# A minibinder on the strands and loops of an oxidase family protein

The surface covered by this 90-residue helical minibinder was made mostly of β-strands and their adjoining loops, with small hydrophobic side chains, a few aromatic rings and stretches of exposed backbone. It belonged to a pyridoxamine 5'-phosphate oxidase family protein from Streptomycetaceae. Every structure here was modeled, and every verdict on binding was a prediction from the modeled interface, not a measurement.

Target: MSTPRAEHEAALALLAAVPYGRLALTREALPHMAVTRHIVTPDGHLILRTHKGWDIHRSADGAVVAYVADNTASGQPEAWAVQLTGTAYAMTPTRAQRMRFGEQPAAADGVPFEPVYLRIEPGYATSYRVSGLPQ

Starting binder: GPEPFLHFLGPITAEERAQLREARAKAKVLLARVERFINRPGGRDNPEAQKLRRKLQELPKAIPRATRKIWVNVLRGQEELLRERVEKLI

Co-folded model of the target and the binder:
Amino acid sequence: MSTPRAEHEAALALLAAVPYGRLALTREALPHMAVTRHIVTPDGHLILRTHKGWDIHRSADGAVVAYVADNTASGQPEAWAVQLTGTAYAMTPTRAQRMRFGEQPAAADGVPFEPVYLRIEPGYATSYRVSGLPQ
Amino acid sequence: GPEPFLHFLGPITAEERAQLREARAKAKVLLARVERFINRPGGRDNPEAQKLRRKLQELPKAIPRATRKIWVNVLRGQEELLRERVEKLI
Repeated sequence: MSTPRAEHEAALALLAAVPYGRLALTREALPHMAVTRHIVTPDGHLILRTHKGWDIHRSADGAVVAYVADNTASGQPEAWAVQLTGTAYAMTPTRAQRMRFGEQPAAADGVPFEPVYLRIEPGYATSYRVSGLPQ
Repeated sequence: GPEPFLHFLGPITAEERAQLREARAKAKVLLARVERFINRPGGRDNPEAQKLRRKLQELPKAIPRATRKIWVNVLRGQEELLRERVEKLI
């Protein structure tokens, strides 16, 4: 049985391998999911970049969320998925952190993209692996 | 056939539903505690108490709507987090 620390480290390594994931949160007592850009920080947290106009950050701030990433669309026969659960907080990234995100989208839903950021402190994480996916 | 990674999107079990019902009951108790705190002198001006009240009003509504495994740890974790914050407030 893996330790909780080992599971977090494995999940973070997988998350670092892809640029996007899916944030699951409750908004106005309803389930909500959003695709977000993320980075993994050296201290084992995630920072997400989302668009201010989607107003996800207000619901996520001070809330427990789930975050999912996978490589199933990569075309590889070996695939993985990661789910982690953690507490999210609105944040202002450092300049170094913003640089790691690279270029941002020009627009979201027809308006200029306005970045807002969340930090997730992972509390629980699992990963799943599958072999021999049909091509 | 279903996708190989549907485990966390799978339906919650009866045991998981029972755990969520317990979390819902606990959230209602926490809400009552926060409302009593807010009704004390100075309580209505406390921004943390007002934020906790709003989150504790939403959580019991969100719980019966959860049908998939991905939400179990989110909603149970939310109750635990809010309990810790209420204990710190009071």

Each mutant was made from, and compared with, the baseline: the best design up to that point. Replacements were carried forward only where stated.

## Helices 3 and 4 across the strands

The first mutant changed binder Ile70 to Phe and Leu81 to Met, both in helix 4. Ile70 had rested on target Ala66, and Leu81 on target Ala63 and Val64. The pair was predicted to weaken binding greatly. No reliable bound arrangement emerged, so contacts could not explain the loss, though a rigid ring may have crowded the strands.

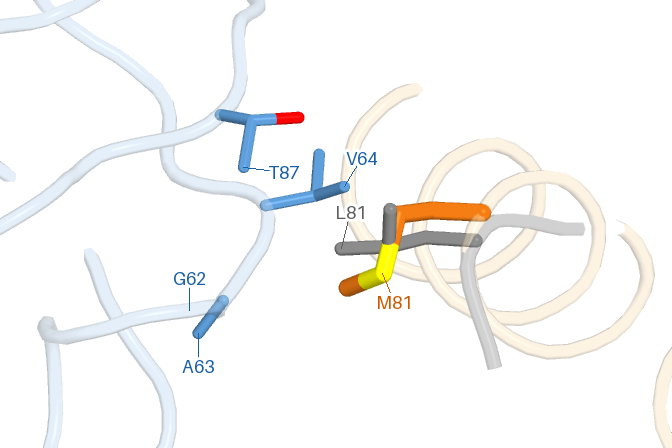
Binder Leu81 to Met, with the old side chain gray, the new one orange, and target Gly62, Ala63, Val64 and Thr87 blue. Here and below, any dashes link polar atoms that lie close in one sampled model; the discussion ignores those that don't recur across predictions.

Binder Ile70 to Val altered the contact with target Ala66 on its own. It was predicted to weaken binding. Valine only grazed target Ala66 and Gln83, suggesting that a side chain one carbon shorter lacked the reach to pack firmly.

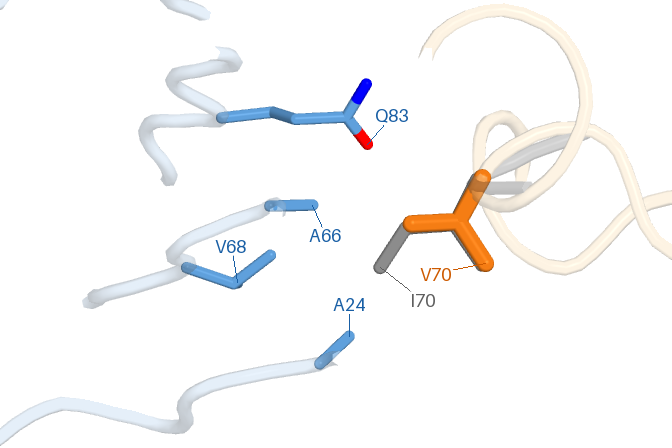
Binder Ile70 to Val, beside target Ala24, Ala66, Val68 and Gln83.

Next came binder Lys61 to Pro and Gln78 to Asp. Lys61 had touched target Ala29, while Gln78 lay against target Ala63 and hydrogen-bonded to the Val64 backbone. Predicted binding weakened sharply, and the binder could not be placed with confidence. Proline may have distorted helix 3, or the shorter aspartate may have missed the backbone.

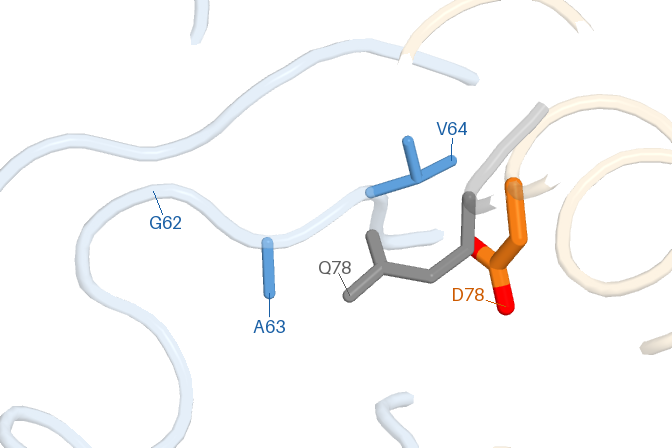
Binder Gln78 to Asp, beside target Gly62, Ala63 and Val64.

Binder Ala62 to Gly and Arg85 to Gln replaced, respectively, a contact with target Ala29 and a hydrogen-bond partner of the target's Gly62 backbone. Together they were predicted to weaken binding severely. No trustworthy complex was obtained; a looser helix and a loss of reach were both plausible causes.

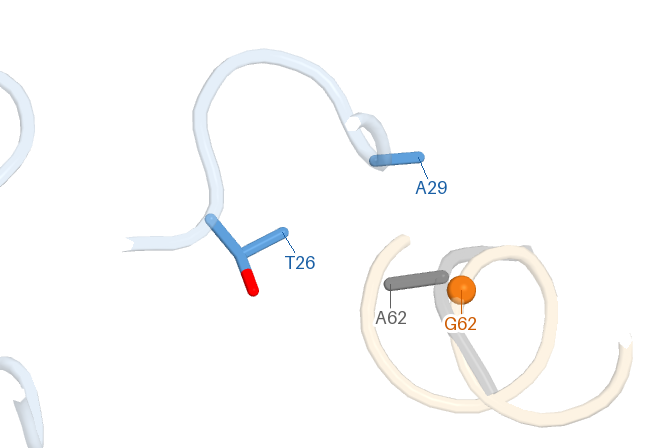
Binder Ala62 to Gly, beside target Thr26 and Ala29.

Another mutant combined binder Ala62 to Thr, opposite target Ala29, with Leu81 to Ile, opposite target Ala63 and Val64. Binding was predicted to weaken greatly, with no dependable placement to inspect. Both new side chains branch close to the backbone, which may have suited these helices poorly.

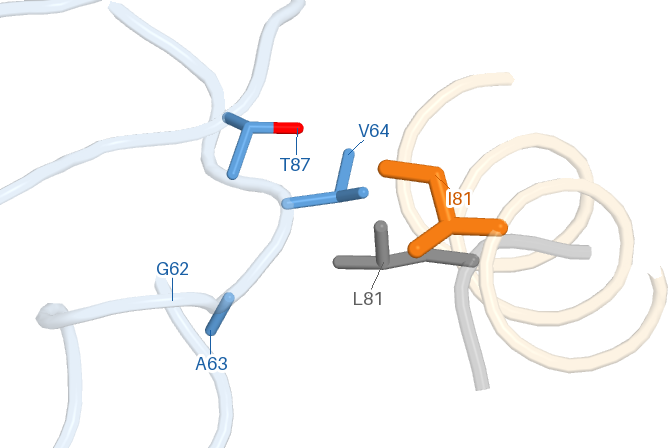
Binder Leu81 to Ile, beside target Gly62, Ala63, Val64 and Thr87.

## Around the target's Ala29 loop

Binder Arg65 to His accompanied Trp71 to Phe. Arg65 had touched target Ala29 and Leu30 and hydrogen-bonded to the Ala29 backbone; Trp71 had covered target Ala24, Leu25 and Pro31. This mutant was predicted to strengthen binding and became the baseline. His65 lay against target Leu30 and Pro31, Phe71 kept the tryptophan's partners, and binder Ile70 gained target Ala24 and Val68. The smaller side chains may have let helix 4 settle closer, outweighing the backbone hydrogen bonds lost by binder Lys55 and Arg85. Neither replacement could be credited alone.

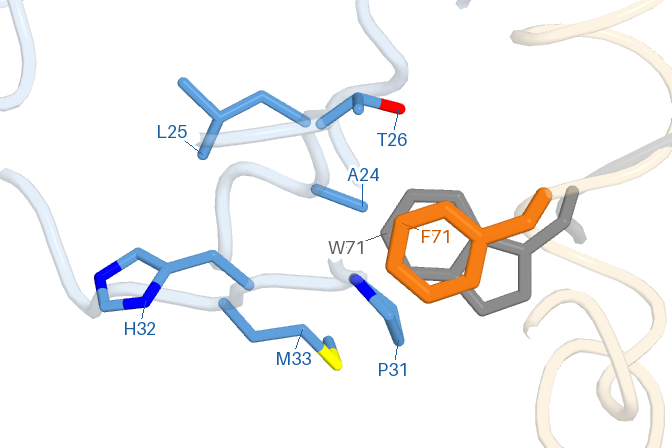
Binder Trp71 to Phe, beside target Ala24, Leu25, Pro31 and Met33.

In helix 1, binder Leu9 to Met changed a residue touching target Met33. Predicted binding was essentially unchanged, so leucine stayed. Methionine met the same partner, suggesting that either hydrophobic chain could serve.

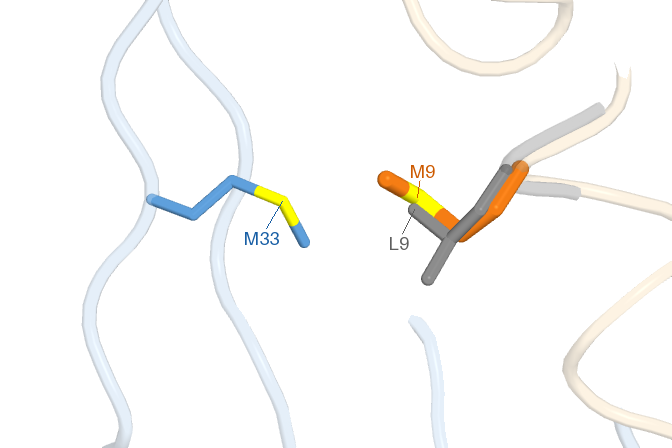
Binder Leu9 to Met, beside target Met33.

Binder Glu58 to Lys was then paired with Phe71 to Met. Glu58 had nestled against target Glu28 and Ala29, hydrogen-bonding to both backbones, and Phe71 had covered target Ala24, Leu25 and Pro31. The combination was predicted to weaken binding. Lys58 merely brushed Ala29, and Met71 kept only Pro31. A carboxylate can accept hydrogen bonds from backbone amides whereas lysine's side chain cannot, although thinner packing was another possible cause.

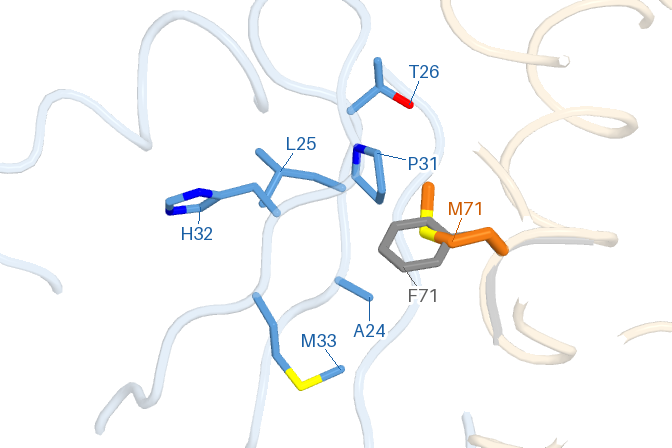
Binder Phe71 to Met, beside target Ala24, Leu25 and Pro31.

The following mutant changed binder His65 to Arg and Gln78 to Glu. His65 had touched target Leu30 and Pro31; Gln78 had met target Ala63 and bonded to the Val64 backbone. Binding was predicted to weaken. Arg65 regained its bond to the target's Ala29 backbone while binder Glu58 lost its own, hinting at competition for the loop. Glu78 kept the Val64 bond, but its charge may have been costly beside nonpolar residues.

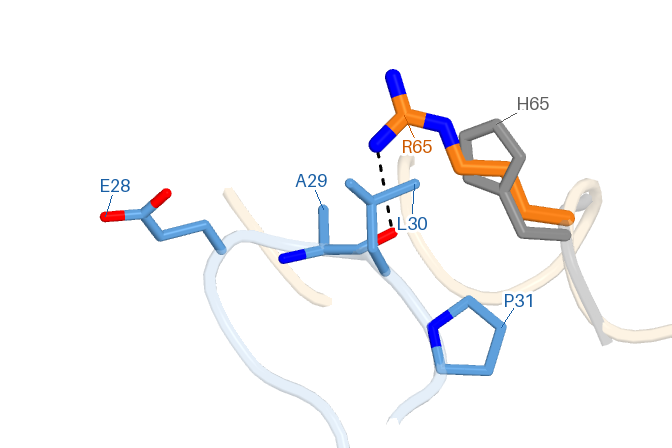
Binder His65 to Arg, beside target Glu28, Ala29, Leu30 and Pro31.

Binder Phe71 to Met was also tried alone, removing the ring from target Ala24, Leu25 and Pro31. It was predicted to leave binding about the same, and phenylalanine stayed. Met71 again touched only Pro31, while several other contacts shifted. This tolerance pointed to Glu58 to Lys as the likelier liability in the earlier pair.

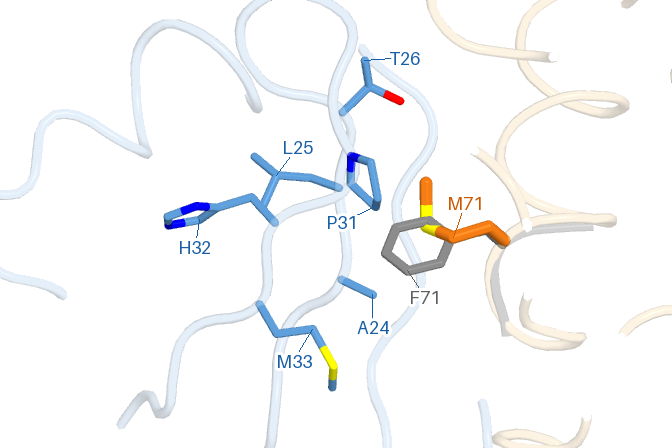
Binder Phe71 to Met, with target Ala24 through Thr26 and Pro31 through Met33.

Binder His65 to Met and Ile70 to Asn followed. The histidine had leaned on target Leu30 and Pro31, the isoleucine on target Ala24, Ala66 and Val68. A large weakening was predicted, and no convincing bound arrangement was found. Polar asparagine probably suited that hydrophobic patch badly, though its effect was not isolated.

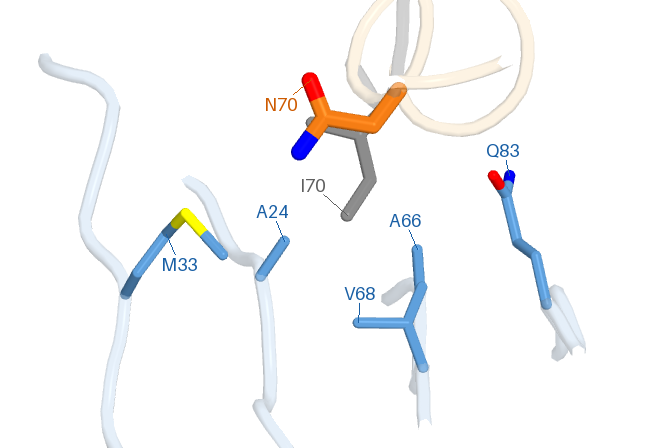
Binder Ile70 to Asn, laid onto the earlier design's pose, beside target Ala24, Ala66 and Val68.

## The flanks near target Tyr128 and Asp61

Binder Phe5 to Ala and Phe8 to Pro replaced two rings in helix 1. Phe5 had touched target Thr72, Ala79, Trp80 and Ala81, and Phe8 target Val68, Ala81 and Gln83. The mutant was predicted to weaken binding. Ala5 scarcely reached target Tyr128 and Pro8 retained only Val68, so less hydrophobic surface was probably buried.

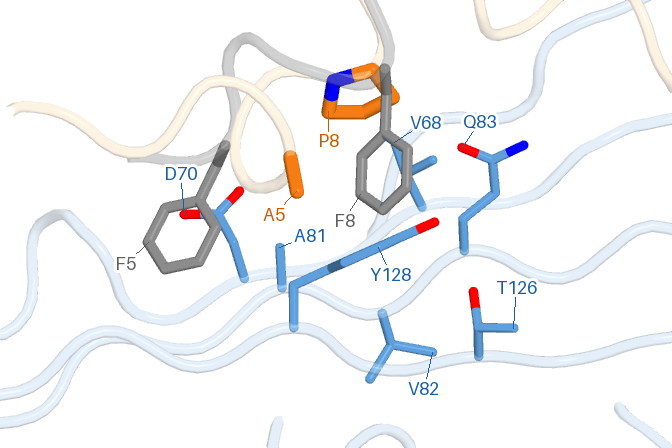
Binder Phe8 to Pro and Phe5 to Ala, beside target Val68, Ala81, Gln83 and Tyr128.

In helix 3, binder Lys55 to Arg changed a residue that had only skimmed target Asp61 and Gly62. It was predicted to strengthen binding and joined the baseline. Arg55 hydrogen-bonded to the backbone of target Ser59 and Asp61, where a short helix ended. Its longer side chain and broad guanidinium group likely bridged carbonyls that lysine had not held.

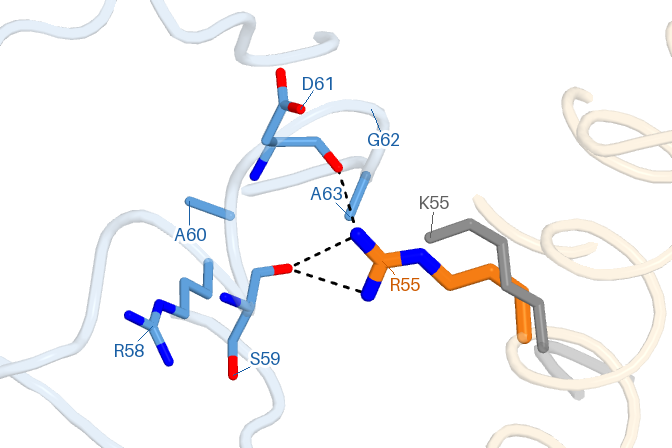
Binder Lys55 to Arg, beside target Ser59, Ala60, Asp61 and Gly62.

Binder Pro4 to Glu came with Phe5 to Leu. Both old residues had touched target Val130, and Phe5 also Thr72, Ala79, Trp80 and Ala81. Predicted binding strengthened, and both replacements were kept. Glu4 made no lasting target contact, while Leu5 met target Ala79, Trp80, Tyr128, Arg129 and Val130. Farther off, binder Phe71 traded target Leu25 for His32 and Met33. Leucine may have fitted better between the strands, but the two contributions were not separated.

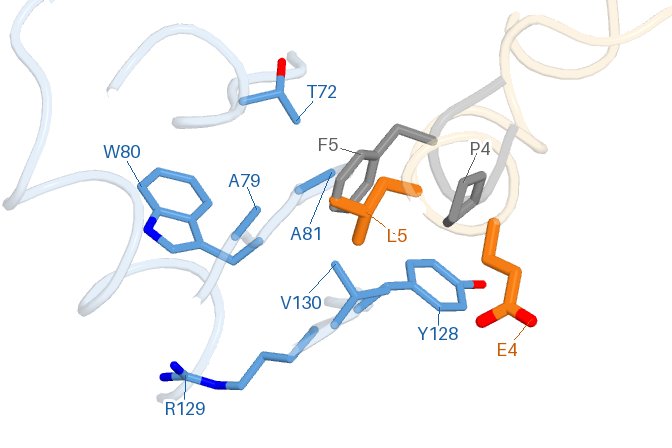
Binder Phe5 to Leu and Pro4 to Glu, beside target Ala79, Trp80, Tyr128 and Val130.

Binder Phe8 to Pro was next combined with Gln57 to Ser. Phe8 had rested on target Val68 and Gln83, whereas Gln57 had no persistent partner. These replacements were predicted to weaken binding. Ser57 found no partner either, Pro8 touched target Gln83 and Tyr128, and binder His7 lost its hydrogen bond to Tyr128. Binder Glu58 also lost its bond to the target's Glu28 backbone, suggesting a wider shift.

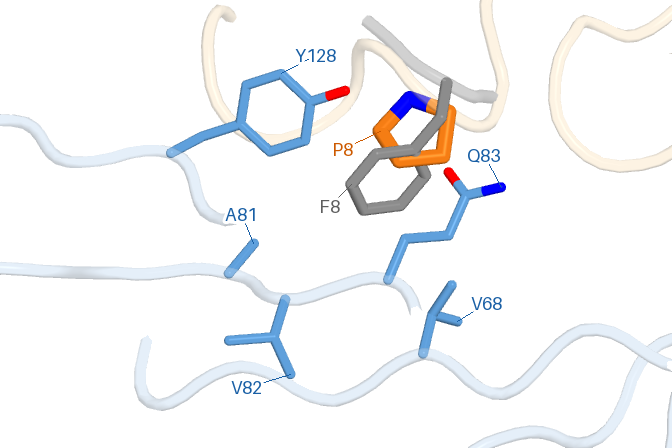
Binder Phe8 to Pro, beside target Val68, Gln83 and Tyr128.

Binder Phe8 to Pro with Ala14 to Pro changed the same contact with target Val68 and Gln83, plus a helix 2 residue outside the interface. Again binding was predicted to weaken. Pro14 stayed uninvolved, Pro8 met target Gln83 and Tyr128, and binder His7 again lost its hydrogen bond. The repetition implicated Pro8, through the missing ring or a disturbed helix, although it was never tested alone.

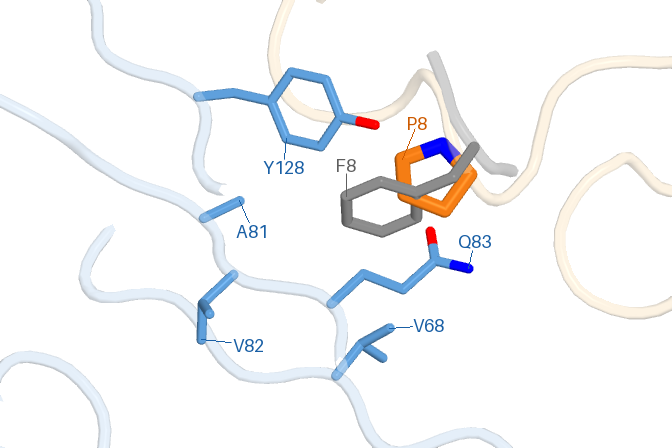
Binder Phe8 to Pro, with target Val68, Ala81, Val82, Gln83 and Tyr128.

## The interface as a whole

The best design carried Pro4 to Glu, Phe5 to Leu, Lys55 to Arg, Arg65 to His and Trp71 to Phe. Together these were predicted to strengthen binding greatly over the start, with a confidently modeled interface.

Final binder: GPEELLHFLGPITAEERAQLREARAKAKVLLARVERFINRPGGRDNPEAQKLRRRLQELPKAIPHATRKIFVNVLRGQEELLRERVEKLI

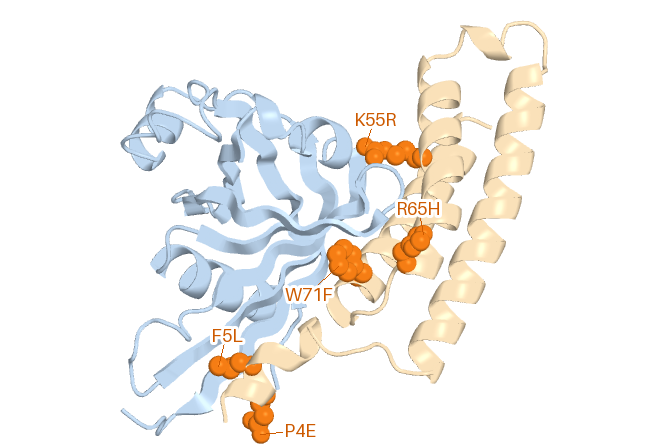
The final complex, with the target pale blue, the binder pale orange, and side chains differing from the start as orange spheres.

The predictions favored well-fitted hydrophobic side chains over the target's strands: binder Ile70 on Ala24, Ala66 and Val68, Phe8 on Val68 and Gln83, and Leu5, introduced with Glu4, near Trp80 and Val130. Binder position 71 accepted phenylalanine or methionine, and position 9 leucine or methionine. Binder His65, introduced with Phe71, covered target Leu30 and Pro31.

Around that center, they favored polar side chains able to reach target backbone: binder Arg55 to Ser59 and Asp61, Glu58 to Glu28 and Ala29, Gln78 to Val64, and Arg85 to Gly62. Of these, only Arg55 was tested alone.

They disfavored shortening binder Ile70 and, on the evidence of paired replacements, making it polar or aromatic, reversing the charge at 58, putting proline at 8 or 61, placing an acid at 78, or disturbing Ala62, Leu81 and Arg85.